Side-chain changes in a minibinder against thioredoxin

The target is thioredoxin from Pseudomonadota.

Target sequence: MTTTWIRDIQGFAEFDEYVLNASHTQPVLVDFWADWCGPCLFLAPVLKQVIEDYQGQVLLAKVDTEEDENLKLAGRYKVRGFPTVVLIEKSEEVARFSSSRSVPYVREFVETHATLLS

Starting binder sequence: DNPDEVEAIRAFYLRIIERQREYLEKRDAEELLREIRNAKSLDELWRVYFRFLRVFYRRSPEAYYRFFRGLDQ

Every structure and effect reported here comes from computer modelling of the interface, not from measurement.

1. The first step applies I9V+L53K to the starting design, which is the initial template (the best design so far). Binder Ile9, in helix 1, grazes target Arg80, while Leu53, in helix 3, rests on target Trp36 and Phe82. Predicted binding is severely impaired, and the template is kept. The variant cannot be placed reliably on the target. Burying a charge between aromatic rings is a plausible cause, although I9V may contribute.

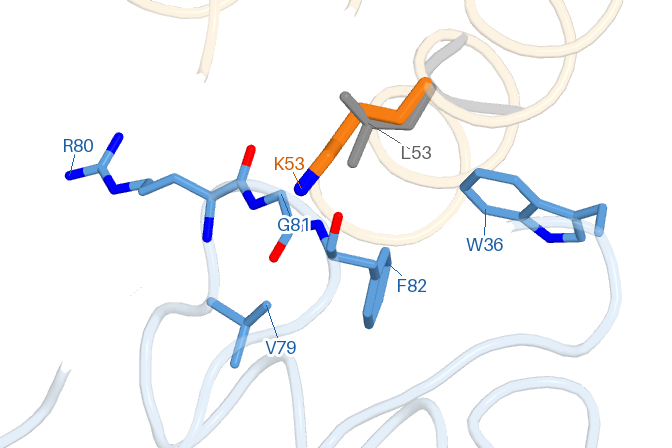
L53K is laid onto the earlier design's pose near target Trp36 and Phe82, with the old side chain gray, the new one orange and target residues blue. Here and below, any dashes link polar atoms that lie close in one sampled model; the text goes by what most predictions agree on, which may be fewer bonds.

2. In L53Q+F68K, binder Leu53 changes together with Phe68, which lies in helix 4 against target Gly81, Phe82, Pro83, Ser98 and Ser99. The prediction is a large loss of binding, so neither change is retained. No dependable arrangement of the complex emerges. Both changes put polar groups in place of nonpolar packing, which probably explains the loss, but their shares cannot be separated.

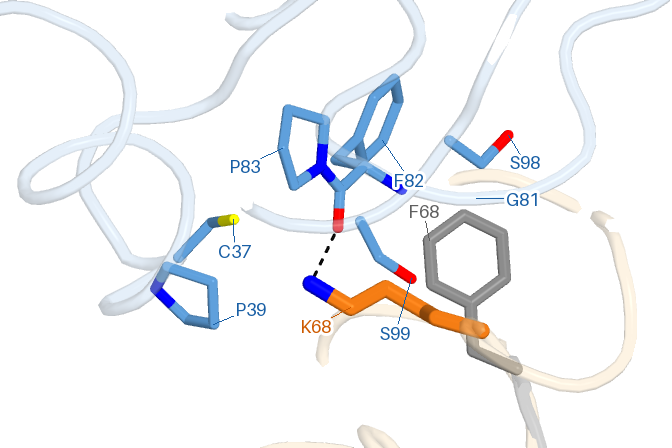
F68K is shown with target Gly81, Phe82, Pro83, Ser98 and Ser99.

3. Y57R+Y65Q replaces two binder tyrosines. Tyr57, in helix 3, covers target Trp36, Cys37 and Pro39 and hydrogen-bonds to the Gly38 backbone; Tyr65, in helix 4, meets the same proline. Computationally, the variant binds far less favorably than the template and is set aside. Its position on the target is uncertain, perhaps because two flexible polar side chains cannot enclose the proline as the rings do.

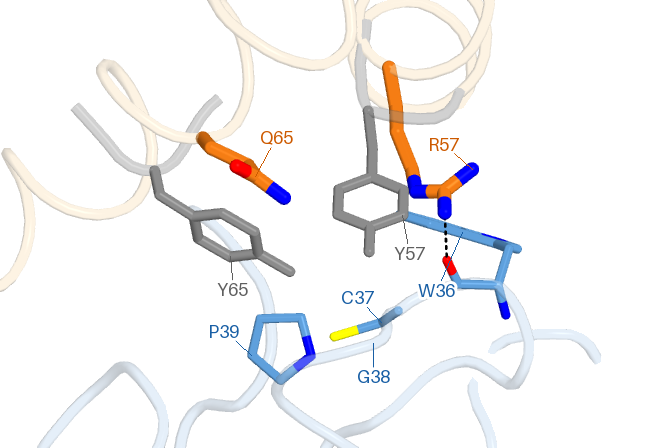
Y57R+Y65Q is shown beside target Trp36, Cys37, Gly38 and Pro39.

4. R47Y changes a helix 3 arginine that forms a salt bridge with target Asp68 but also sits near the like charge of target Lys72. In silico, affinity is on par with the template, which keeps Arg47. The tyrosine lies against target Leu71 and Lys72, so added packing and reduced repulsion may offset the lost salt bridge.

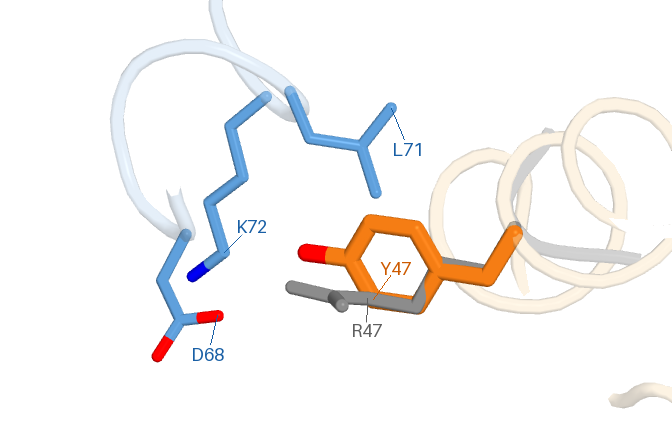
R47Y appears with target Asp68, Leu71 and Lys72.

5. E5M+Y57Q alters binder Glu5, which pairs with target Lys78 from helix 1, and Tyr57, which covers the target from Trp36 to Pro39. Modelled binding is greatly impaired, and the template stands. No reliable complex is available to inspect. As in step 3, loss of the Tyr57 ring is a reasonable suspect, though again it does not change alone.

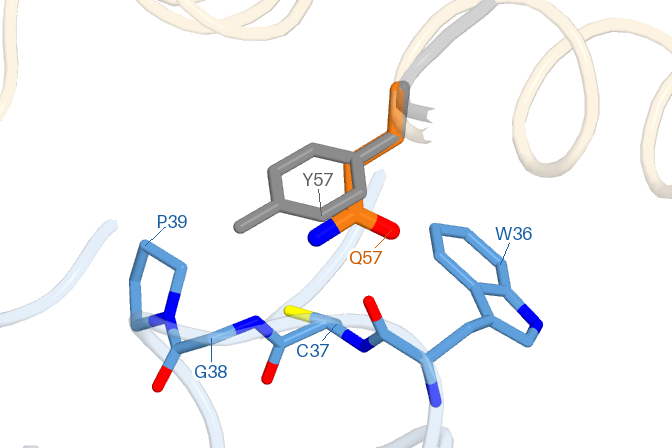
Y57Q is laid onto the earlier design's pose beside target Trp36, Cys37, Gly38 and Pro39.

6. F12Y+Y64H changes binder Phe12, in helix 1 against target Arg80, and Tyr64, in helix 4, which hydrogen-bonds to the backbone of target Phe82. The pair is predicted to do little to binding and is not adopted. Tyr12 still contacts Arg80, and His64 meets target Pro39. Binder Tyr57 trades its bond to target Gly38 for one to the Phe82 backbone, which may compensate for the missing Tyr64 hydroxyl.

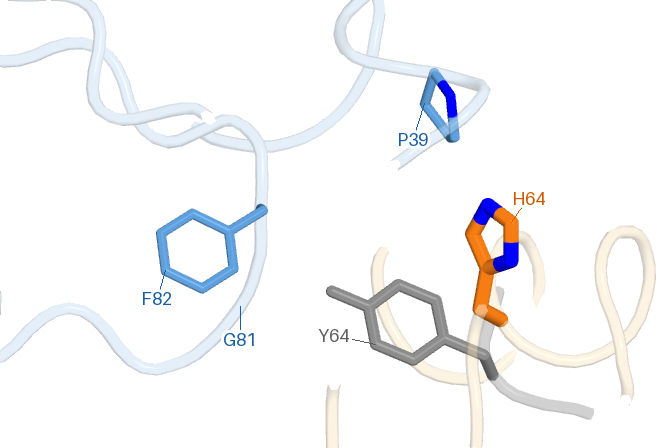
Y64H is shown with target Pro39, Gly81 and Phe82.

7. D43Q+L71T concerns two marginal contacts: binder Asp43, in helix 3, brushes target Lys72, and binder Leu71, in helix 4, just reaches target Arg80. In the computation, the variant binds less favorably than the template and is dropped. Gln43 settles against Lys72, but Thr71 has no lasting contact, and binder Tyr57 leaves target Cys37. The leucine may offer useful nonpolar support, although these small shifts do not clearly explain the decline.

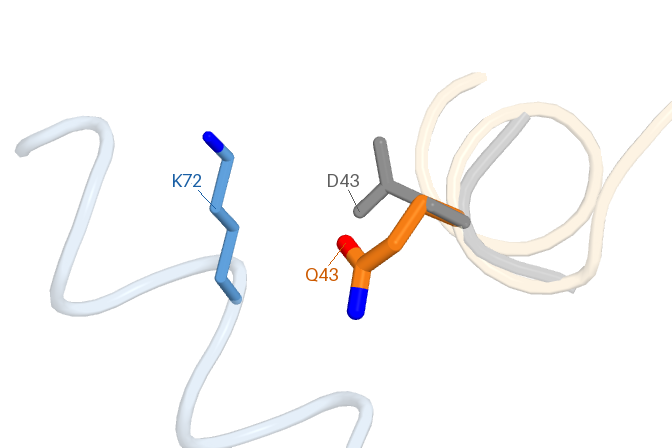
D43Q is drawn next to target Lys72.

8. Y65I replaces the helix 4 tyrosine that rests on target Pro39. Predicted affinity improves, and this variant becomes the template. Ile65 keeps the proline contact while its neighbours adjust: binder Arg47 gains target Leu71, binder Leu53 gains target Gly81, and binder Phe68 exchanges target Phe82, Pro83 and Ser98 for Arg80. A smaller hydrophobic side chain probably covers the proline while letting the helices seat better.

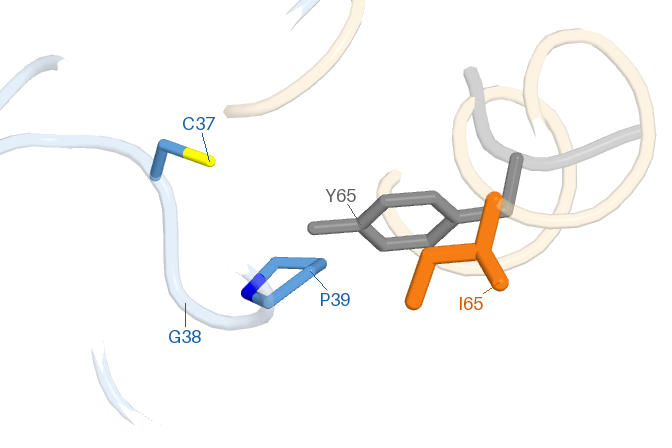
Y65I appears beside target Cys37, Gly38 and Pro39.

9. R54K changes a helix 3 arginine that lies along target Trp36. Predicted binding is essentially unchanged, so Arg54 stays. Lys54 keeps the tryptophan contact and forms a salt bridge with target Glu66, and the backbone of binder Arg69 bonds to target Ser99. Either long, positive side chain seems suited to lying across the ring near an acidic residue.

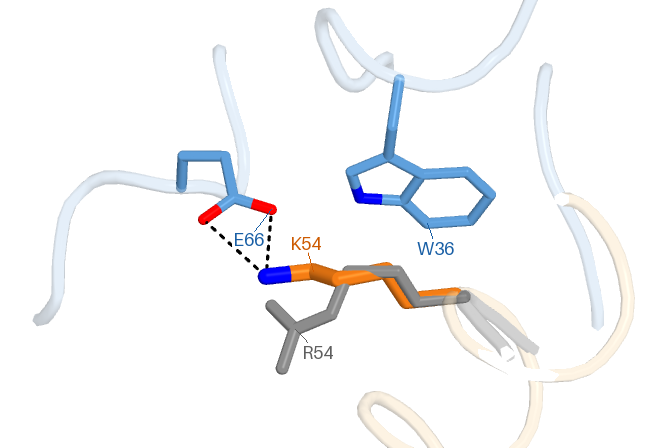
R54K is shown with target Trp36 and Glu66.

10. E5H+F50I alters binder Glu5, the partner of target Lys78, and Phe50, in helix 3 among target Trp36, Thr65, Leu71 and Phe82. The prediction is sharply reduced binding, and the template is retained. His5 has no stable contact, Ile50 reaches only Leu71 and Phe82, and binder Trp46 loses target Phe82 as binder Phe68 returns to its earlier contacts. Isoleucine probably underfills the space occupied by the ring, though the lost salt bridge may also count.

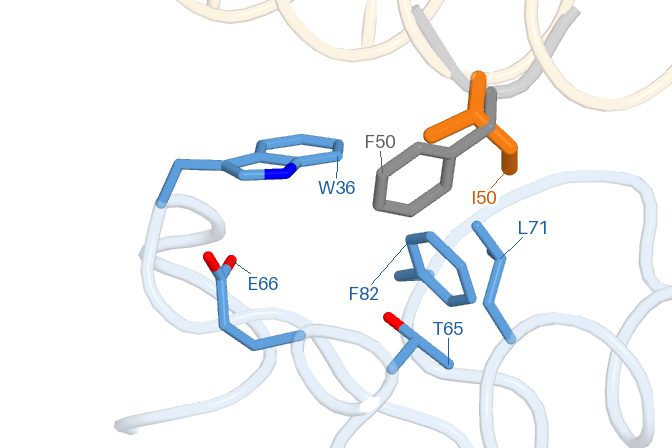
F50I is drawn among target Trp36, Thr65, Glu66, Leu71 and Phe82.

11. F12E+G70D places acids at binder Phe12, which leans on target Arg80, and Gly70, a helix 4 residue without a regular target partner. Computationally, the variant binds more favorably than the template, and both changes are carried forward. Glu12 keeps the packing against Arg80 and adds a salt bridge, and binder Tyr13 joins it there. Asp70 makes no sustained contact, so charge pairing is the likelier explanation, but an effect of replacing glycine in a helix cannot be excluded.

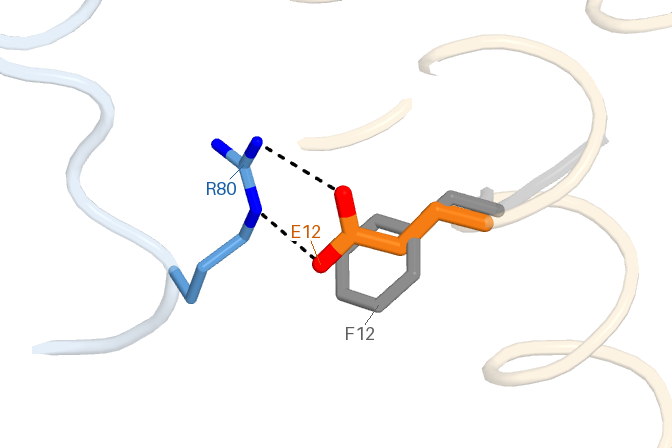
F12E is shown next to target Arg80.

12. D72H changes a helix 4 aspartate that touches target Phe97 and Ser98, hydrogen-bonds to the backbone and side chain of that serine, and pairs with target Arg101. In silico, affinity is about level with the template, which keeps Asp72. His72 retains only packing on Ser98, while binder Phe50 and Arg54 both engage target Glu66. The aspartate's polar network therefore appears dispensable in this setting.

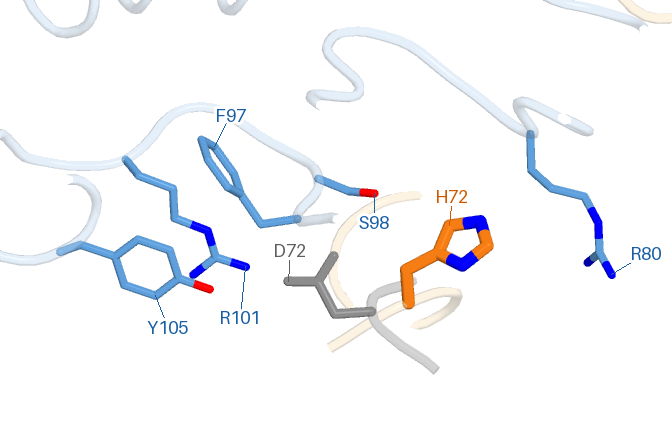
D72H appears with target Phe97, Ser98 and Arg101.

13. Y64F+D72L changes the same aspartate along with binder Tyr64, which touches target Trp36 and bonds to the backbone of target Phe82. Modelled binding is severely impaired, and neither change is kept. Phe64 still meets Trp36 and Leu72 meets Ser98, but their polar bonds are gone, and binder Leu53 loses target Gly81. The Glu66 contacts of step 12 also reappear. Since each position accepts histidine in another variant, the cost may come from losing both polar anchors together, or from leaving a nonpolar group against target atoms that need a hydrogen bond.

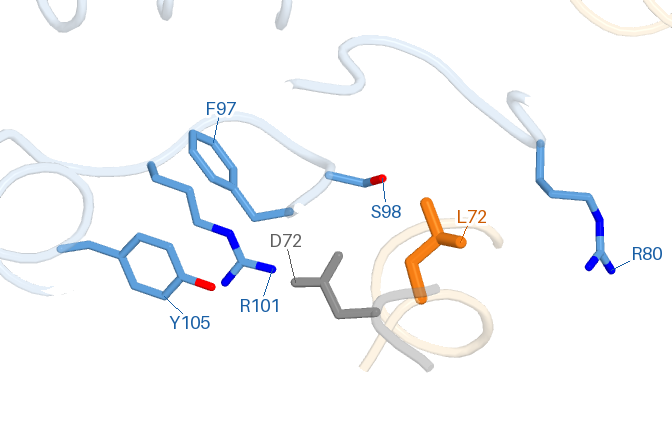
D72L appears with target Phe97, Ser98 and Arg101.

14. Y57S+R69D replaces binder Tyr57, which spans target Trp36 to Pro39, and Arg69, in helix 4, whose backbone bonds to target Arg101. The pair is predicted to reduce binding, so the template stands. Ser57 touches only Trp36, bonding to its backbone, and Asp69 bonds to target Ser99; binder Tyr13 and Tyr64 lose packing on target Arg80 and Trp36, respectively. The new bonds probably cannot repay the lost ring, consistent with steps 3 and 5, though R69D may share the cost.

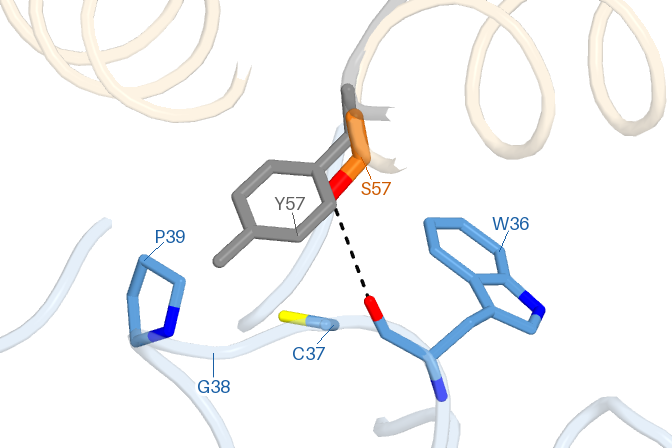
Y57S is shown beside target Trp36, Cys37, Gly38 and Pro39.

15. R19E+F68V changes binder Arg19, in helix 1 with no persistent target contact, and Phe68, now against target Arg80 and Gly81. In the computation, the variant binds more favorably than the template and replaces it. Val68 touches target Gly81, Ser98 and Ser99, while Glu19 stays unengaged. Binder Trp46 shifts from target Leu71 toward Lys72 and Arg76, binder Phe50 gains target Ala74, and binder Glu5 loses its salt bridge. Valine may fit this surface more closely, although an indirect contribution from R19E remains possible.

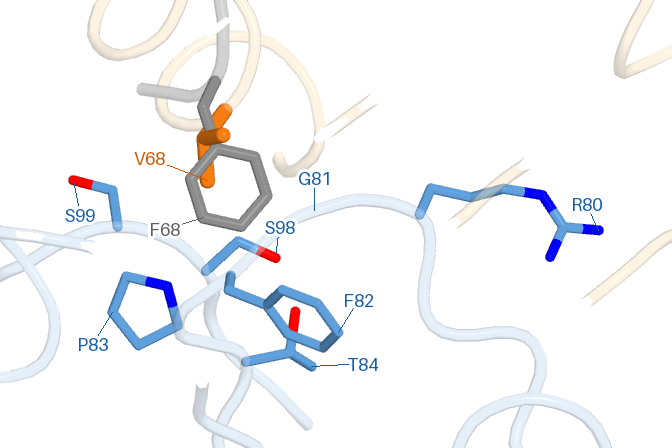
F68V is drawn with target Arg80, Gly81, Ser98 and Ser99.

16. W46Y+V68F changes binder Trp46, in helix 3 across target Lys72, Gly75 and Arg76, and Val68, which meets target Gly81, Ser98 and Ser99. Predicted affinity declines relative to the template, and both changes are discarded. Tyr46 reaches only Gly75, and Phe68 returns to target Arg80 and Gly81. Reduced coverage of the target helix, restored bulk at position 68, or both may outweigh a new salt bridge between binder Asp43 and target Lys72.

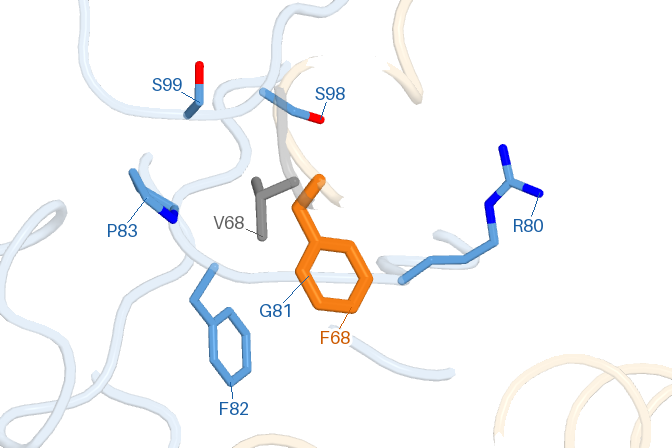
V68F is drawn with target Arg80, Gly81, Ser98 and Ser99.

The best design overall is the template from step 15, which carries F12E+R19E+Y65I+F68V+G70D. Its interface is modelled with confidence, and its predicted binding is far better than that of the starting design.

Final binder sequence: DNPDEVEAIRAEYLRIIEEQREYLEKRDAEELLREIRNAKSLDELWRVYFRFLRVFYRRSPEAYIRFVRDLDQ

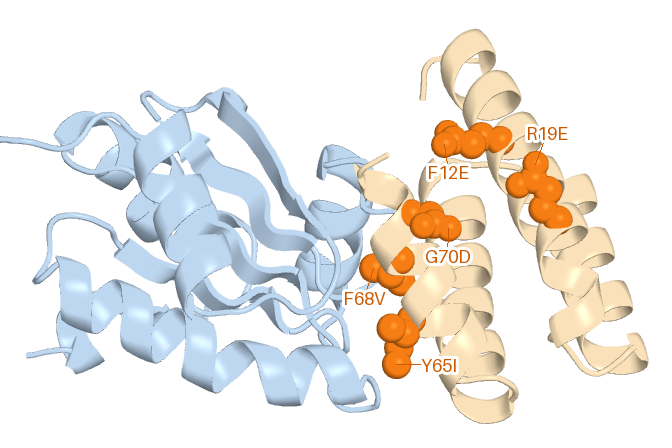
The whole final complex is shown with the target pale blue, the binder pale orange and the side chains that differ from the start as orange spheres.

The predictions favor a binder whose helix 3 presents large hydrophobic side chains: Trp46 on the target helix around Gly75, Phe50 and Leu53 against target Phe82, and Tyr57 over target Trp36 and Pro39. On helix 4 they favor compact branched residues, with Ile65 on target Pro39 and Val68 beside target Gly81, Ser98 and Ser99. Target Arg80 appears well served by the charge of binder Glu12, supported by Tyr13 and Tyr49. Binder Tyr64 and Asp72 supply hydrogen bonds to the target backbone, while position 54 accepts arginine or lysine and position 47 arginine or tyrosine.

The predictions disfavor variants with polar residues at binder position 53, smaller side chains at 46 or 50, no ring at 57, or nonpolar residues at both 64 and 72. Among the gains, only Y65I is isolated; the other gains and all the losses come from paired changes, so their assignment to single positions remains an inference.